Redesigning a minibinder against FliJ

The target is the flagellar protein FliJ from Bacillota: MEAFKFSLNRVRNYKSQVLDKEKKVLGTLQRKRDEILEKVETLEKYRDDKIAELSFKQQKGATMSELLSFNYLIENARLQIQAALLELYKAEEEVEAQRQVVITVYQEKTGMDKLEEKQVEEYRLLEAKSAENEIMQVISNRMADKSRNSNSISGIA

The starting design is a minibinder of 66 residues: SLLEMRKEVIEKKGKENGYSDKQIKQMLDALDNFVKDNGGAEDSDKVLVMYLALLKIIRSGVKFKD

Structure prediction before any mutation:
Amino acid sequence: MEAFKFSLNRVRNYKSQVLDKEKKVLGTLQRKRDEILEKVETLEKYRDDKIAELSFKQQKGATMSELLSFNYLIENARLQIQAALLELYKAEEEVEAQRQVVITVYQEKTGMDKLEEKQVEEYRLLEAKSAENEIMQVISNRMADKSRNSNSISGIA
Amino acid sequence: SLLEMRKEVIEKKGKENGYSDKQIKQMLDALDNFVKDNGGAEDSDKVLVMYLALLKIIRSGVKFKD
């Protein structure tokens, strides 16, 4: 009884700790993904701002140096955006993979919870049967004692 | 060399897009000077970005002040 309870509690506690750990890992990966997304958005805004500045300079008559400077910044941003989008894709793959890990561990924990429910119910049925047997034994002993006492009273020789 | 190949492309595309020989020389000199300023590293990412910037100017057809 006591060993049975300790065994189930230790396994359930372990699986609950694993679930909590894997959820924390998921949260960390989601924050990393969100940081990369913000990086992409910042770079895209920078690129678009430089495109607008270049367009304005071209209307006023830009020098070669000005055209090259702005186009360099824009192309550099474009390459940085491409690299950041690759980082984002990889981060999203990590999030999805970890999401599946969390789902798997959750399903295992749920299965163990259901098994525990079955075993607790079986234990309750065994306890109720043991209590019933003890009551029946007490009743039998009292009926036997009553019969002996009646016979003893009758048989006073 | 990588630099000479890129300069050949700039020259060809510059002529195709209506740039004068003087304007094309300015673009070639800009690339040469940028490689020099970058320690002579023809194959660096910075030189690649400069080359792409020049090609974008050429494809746009935008005229610039001498």
């Amino acid at each position: 009884m006591e060993a049975f309870k300790f065994s189930l509690n230790r396994v359930r506690n372990y699986k609950s700790q694993v679930l909590d750990k894997e959820k924390k890992v998921l949260g960390t990966l989601q924050r990393k993904r969100d940081e990369i997304l913000e990086k992409v958005e910042t770079l895209e805004k920078y690129r678009d701002d430089k495109i607008a500045e270049l367009s304005f300079k071209q209307q006023k008559g830009a020098t070669m140096s000005e055209l090259l400077s702005f186009n360099y910044l824009i192309e550099n941003a474009r390459l940085q955006i491409q690299a950041a989008l690759l980082e984002l894709y990889k981060a999203e793959e990590e999030v999805e993979a970890q999401r599946q890990v969390v789902i798997t561990v959750y399903q295992e924990k749920t299965g163990m919870d259901k098994l525990e429910e079955k075993q607790v119910e079986e234990y309750r049925l065994l306890e109720a049967k043991s209590a019933e047997n003890e009551i029946m034994q007490v009743i039998s002993n009292r009926m036997a004692d009553k019969s002996r006492n009646s016979n003893s009273i009758s048989g006073i020789a | 060399s990588l630099l000479e190949m890129r300069k050949e492309v700039i020259e060809k595309k510059g002529k195709e897009n209506g740039y004068s020989d003087k304007q094309i020389k300015q673009m070639l000199d800009a690339l040469d000077n940028f490689v020099k300023d970058n320690g002579g590293a023809e194959d660096s990412d910075k030189v690649l970005v400069m080359y792409l910037a020049l090609l974008k100017i050429i494809r746009s057809g935008v005229k610039f002040k001498d």

All the structures and binding effects that follow come from calculation, and none from measurement.

Round 1. Changing Leu52→Ile in the binder's third helix leaves computed binding about level with the starting design. Leu52 only grazes the target's Glu75, while Ile52 rests against it more fully. The two side chains are equally large and similarly hydrophobic, and the closer contact with an acidic residue brings no evident gain. The starting design remains the running best.

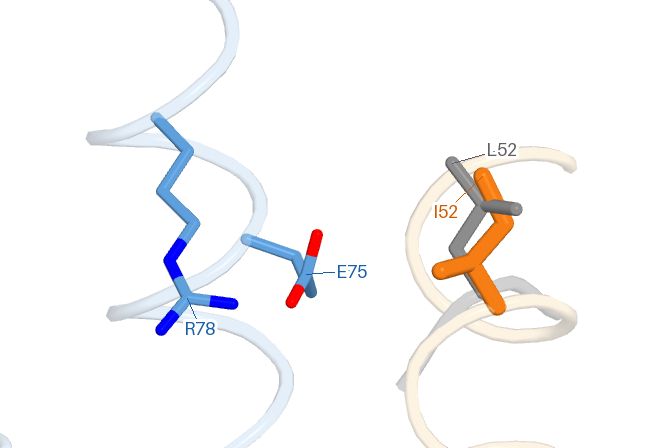
Leu52→Ile beside the target's Glu75 and Arg78, with the old side chain in gray, the new one in orange and target residues in blue. These views use one predicted model apiece and draw its polar contacts as dashes; the text follows the consensus of the predictions, so the two can differ.

Round 2. Met50→Glu, Ala53→Gly and Leu54→Trp, all in helix 3, are together strongly disfavored by the calculation. In the running best, Met50 lies against the target's Leu68 and Tyr72, Ala53 against Asn71 and Tyr72, and Leu54 against Leu68. The variant has no reliable placement on the target. A charge on this hydrophobic patch could be responsible, as could a bulky ring, but we cannot divide the blame among three changes.

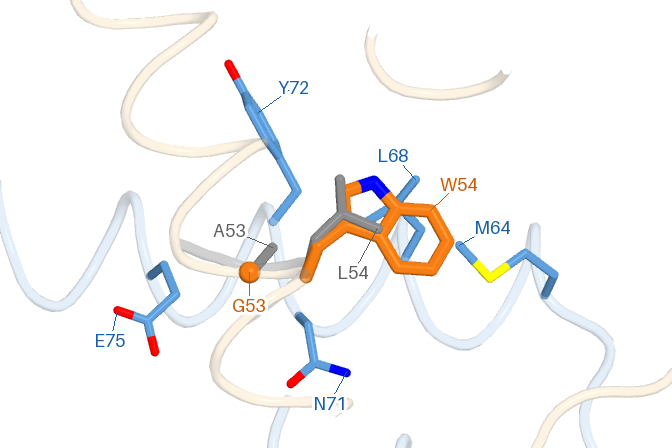
Ala53→Gly and Leu54→Trp, laid onto the earlier design's pose, near the target's Leu68, Asn71 and Tyr72.

Round 3. With Ala53→Tyr alone, the binder is predicted to bind far worse. Alanine's methyl group sits against the target's Asn71 and Tyr72, and with tyrosine there the model cannot settle on a bound arrangement. The likely reason is space: the helices seem to approach too closely here to admit an aromatic ring.

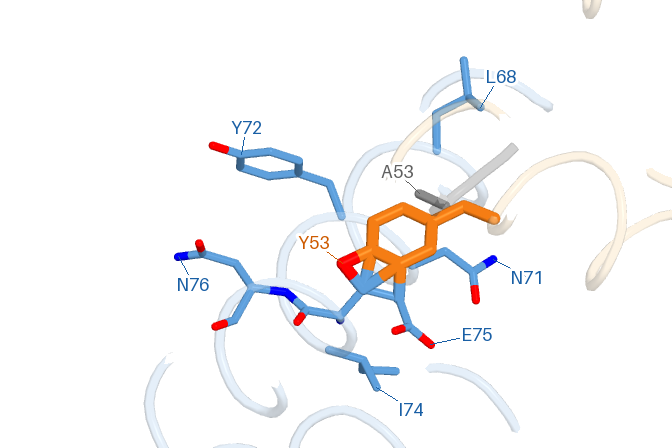
Ala53→Tyr among the target's Leu68, Asn71, Tyr72 and Glu75.

Round 4. Ala30→Ser, in helix 2, scores about the same as the running best. Both residues just brush the target's Met64 and Leu68. With so little contact, an added hydroxyl apparently has little to gain or disturb, and we keep alanine.

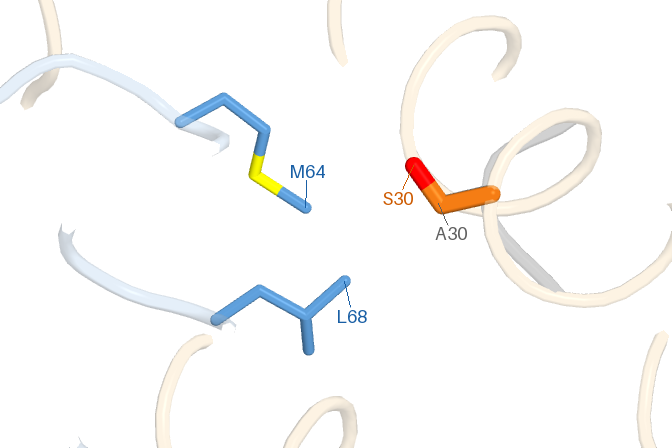
Ala30→Ser near the target's Met64 and Leu68.

Round 5. We move to the loop at the binder's end, where Val62→Ala, Phe64→Asn and Lys65→Glu send computed binding sharply down. Before the changes, Val62 contacts the target's Gln58 and Leu67, and Phe64 covers the target's Met64 and Leu67. The binder's Lys65 touches the target's Gly61 and hydrogen-bonds to the backbone there and at Ala62. Afterward, no binding mode is predicted with confidence. Stripping hydrophobic surface from the loop is a plausible cause, though no change is tested separately here.

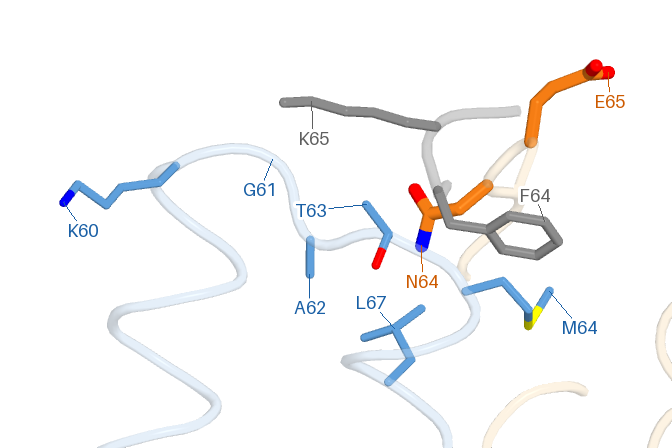
Phe64→Asn and Lys65→Glu beside the target's Gly61, Ala62, Met64 and Leu67.

Round 6. Ile57→Ala, in helix 3, scores far below the running best. Isoleucine reaches three target residues, Leu67, Leu68 and Asn71, and the alanine variant cannot be placed with any certainty. Because this is a single change, we can infer that the interface leans heavily on Ile57. A methyl group is probably too short to fill the space against the two leucines.

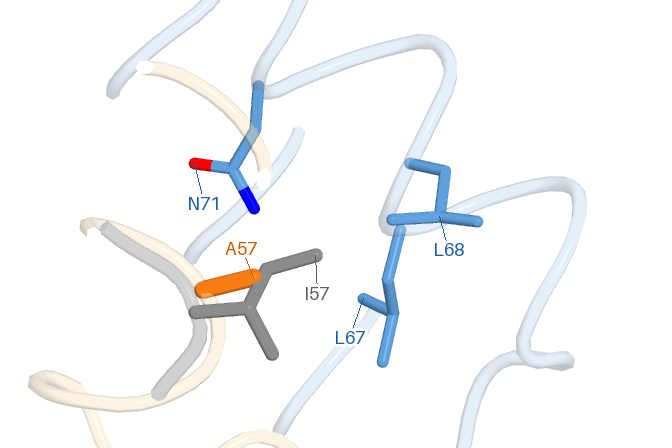
Ile57→Ala facing the target's Leu67, Leu68 and Asn71.

Round 7. The calculation strongly disfavors the combination of Phe34→Trp in helix 2, Lys46→Arg in helix 3 and Phe64→Asp in the loop. Phe34 had been resting on the target's Tyr72, with Lys46 at that ring's fringe, and Phe64 on the target's Met64 and Leu67. No dependable complex emerges for the variant. Aspartate is a poor chemical match for those two greasy residues, which makes it a suspect, but the other changes may contribute.

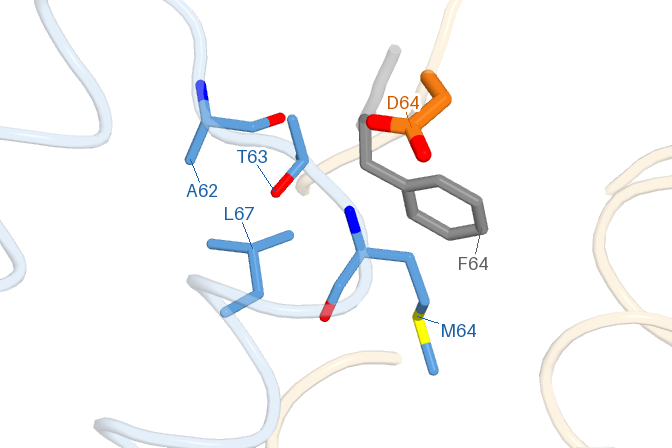
Phe64→Asp, laid onto the earlier design's pose, near the target's Met64 and Leu67.

Round 8. Leu52→Tyr, Ile57→Trp and Phe64→Trp bring in three large aromatic side chains, and the result is predicted to bind much worse. The original residues skim the target's Glu75, nestle against Leu67, Leu68 and Asn71, and cover Met64 and Leu67, respectively. The new contacts are unknown, since the variant's position is uncertain. Crowding at position 57 is one possibility, but this round cannot judge any of the rings individually.

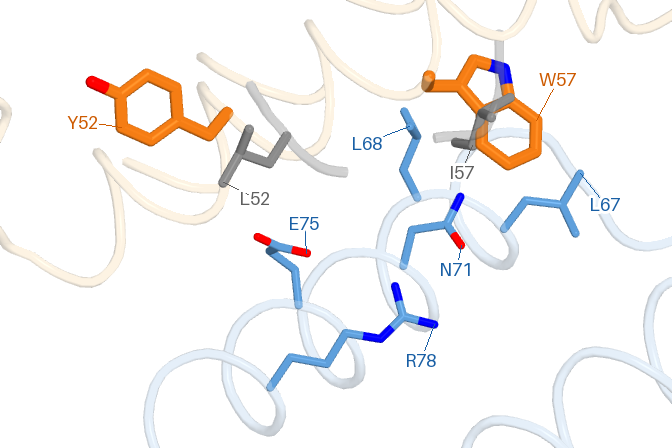
Ile57→Trp and Leu52→Tyr with the target's Leu67, Leu68, Asn71, Glu75 and Arg78.

Round 9. Glu8→Ala in helix 1, with Val49→Ala and Met50→Phe in helix 3, leaves computed binding essentially unchanged. Position 8 has no lasting contact with the target either way. Ala49 retains valine's partners, the target's Tyr72, Glu75 and Asn76, and Phe50 retains methionine's, Leu68 and Tyr72. The binder's Leu48 also gains contact with the target's Leu79, and Leu52 with Glu75. These extra contacts yield no net benefit, so the starting design is still the running best.

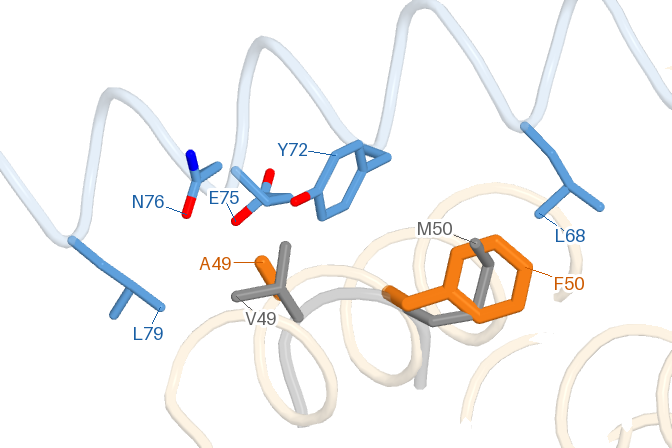
Val49→Ala and Met50→Phe against the target's Leu68, Tyr72, Glu75, Asn76 and Leu79.

Round 10. Computed binding goes down with Lys56→Leu in helix 3. Lysine forms a salt bridge with the target's Glu75, whereas leucine simply leans on that residue. A purely hydrophobic side chain may be a poorer neighbor for a carboxylate than a charged one that stays well hydrated. The loss is clear, though milder than in round 6, and Lys56 stays.

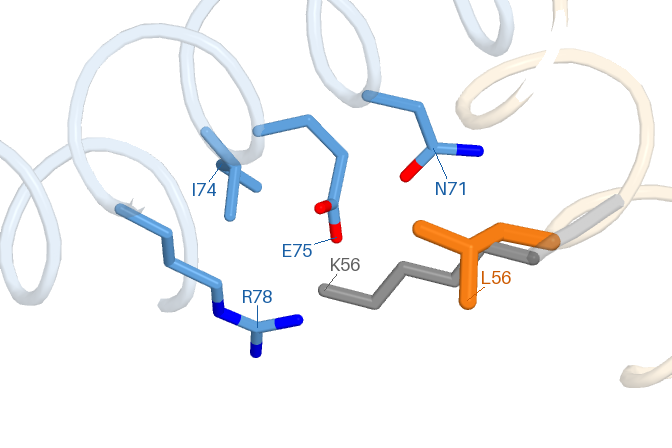
Lys56→Leu near the target's Asn71, Ile74, Glu75 and Arg78.

Round 11. Phe64→Gln, by itself, is heavily disfavored by the calculation. The phenyl ring lay on the target's Met64 and Leu67, and with a polar amide in its place the binder has no trustworthy docked position. This isolates what rounds 5 and 7 could only suggest: the loop appears to need a hydrophobic anchor at position 64.

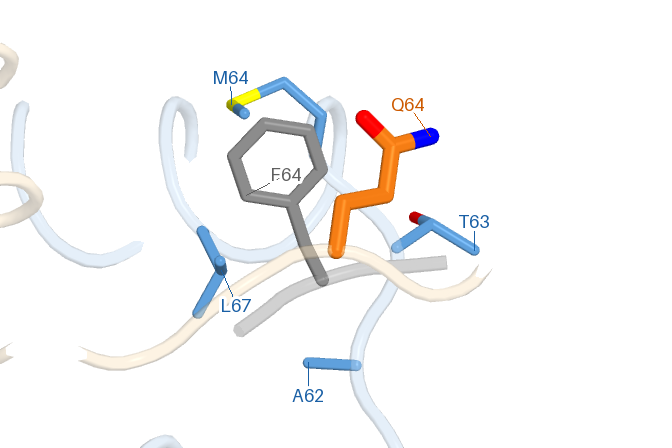
Phe64→Gln beside the target's Met64 and Leu67.

Round 12. Phe64→Trp, also by itself, scores above the running best. Tryptophan meets the same target residues, Met64 and Leu67, and its broader ring probably covers them more fully. The gain comes even though the binder's Lys65 gives up its packing against the target's Gly61 and its backbone hydrogen bond with Ala62. Looking back, Trp64 alone cannot account for the drop in round 8. We carry it forward in the new running best.

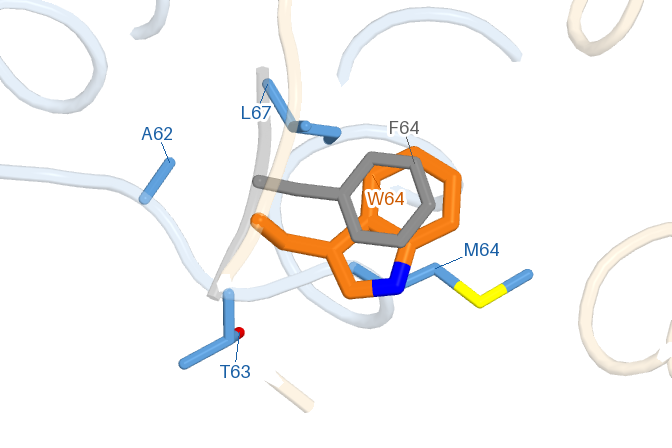
Phe64→Trp beside the target's Met64 and Leu67.

Round 13. Val49→Ala, Ala53→Gly and Arg59→Glu, all in helix 3, give a design predicted to bind better than the running best. Ala49 still meets the target's Tyr72, Glu75 and Asn76. Position 53, formerly seated on Asn71 and Tyr72, now only grazes Asn71 and Glu75, while position 59 makes no persistent contact before or after. Elsewhere, the binder's Ala30 gains contact with the target's Leu68 and Leu48 with Leu79, and Met27 leaves the target's Met64. Smaller side chains may let the helix settle differently, but no single change can take the credit. All three join Trp64 in the running best.

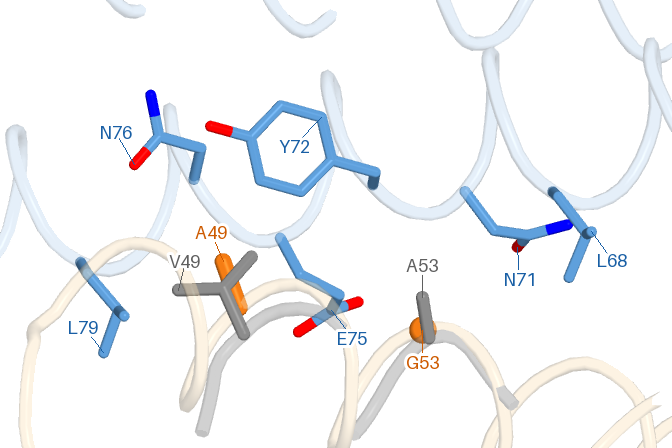
Val49→Ala and Ala53→Gly facing the target's Asn71, Tyr72, Glu75, Asn76 and Leu79.

Round 14. Val9→Lys, in helix 1, is neither favored nor disfavored by the calculation. The position has no stable contact with the target as valine or as lysine, so the new charge presumably finds nothing there to act on. We keep Val9.

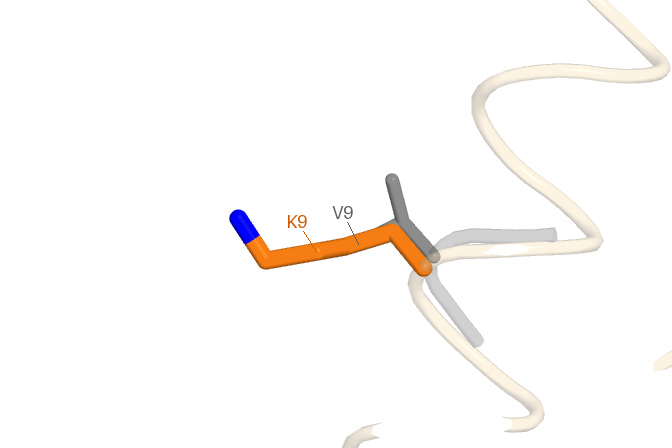
Val9→Lys, with no target residue close enough to be drawn.

Round 15. Met50→Phe, this time alone, scores level with the running best. Phenylalanine takes over methionine's contacts with the target's Leu68 and Tyr72. As round 9 hinted, this spot seems to accept either a flexible hydrophobic chain or an aromatic ring, and Met50 is retained.

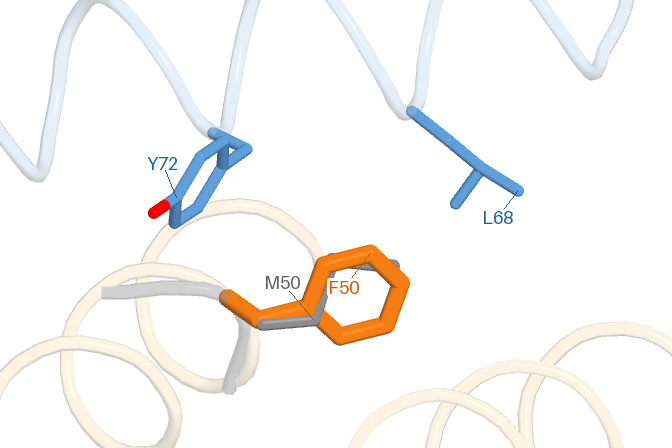
Met50→Phe against the target's Leu68 and Tyr72.

Round 16. Lys56→Glu reverses a charge in helix 3, and computed binding hardly moves. In the running best, Lys56 now lies against the target's Glu75 without the earlier salt bridge, so there is no such bridge to lose. Glu56 puts a like charge close to Glu75, and the contacts do not explain why that costs so little. The change is not adopted.

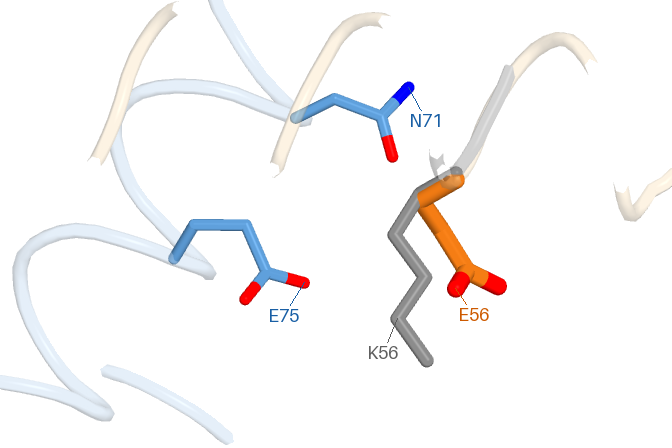
Lys56→Glu near the target's Asn71 and Glu75.

The best design overall comes from round 13 and carries Val49→Ala, Ala53→Gly, Arg59→Glu and Phe64→Trp. It is predicted to bind better than the starting design, and its interface is modelled with confidence.

Its sequence is: SLLEMRKEVIEKKGKENGYSDKQIKQMLDALDNFVKDNGGAEDSDKVLAMYLGLLKIIESGVKWKD

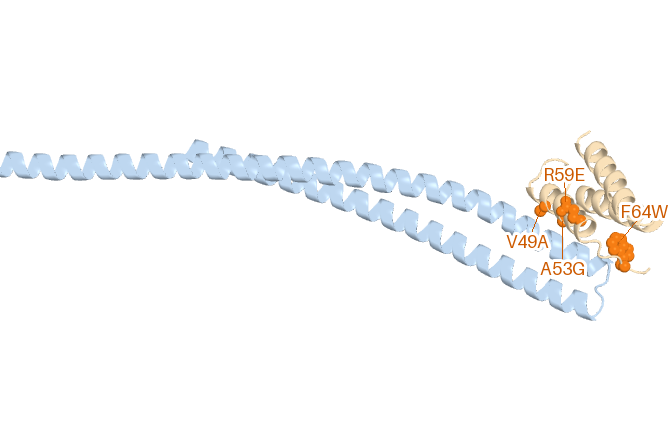
The whole final complex, with the target in pale blue, the binder in pale orange and the side chains that differ from the start as orange spheres.

So what does FliJ want from a binder? The predictions favor hydrophobic cover along the helical face formed by its Met64, Leu67, Leu68 and Tyr72. The clearest anchors on the binder are a large aromatic at position 64, with tryptophan ahead of phenylalanine, and isoleucine at 57. Around them, Ala30 and Leu54 meet the target's Leu68, Phe34 meets Tyr72, and methionine or phenylalanine at 50 spans both. The binder's Val62 and Leu48 extend the cover to the target's Leu67 and Leu79.

Opposite the target's Asn71, Tyr72 and Glu75, the predictions favor small residues at binder positions 49 and 53, although alanine and glycine gain there only as part of a combined change. At 56, beside Glu75, either charge is tolerated in the final design, while leucine is disfavored in the starting one. Above all, the calculations argue against a polar side chain at binder position 64, a shortened one at 57 and a bulky ring at 53.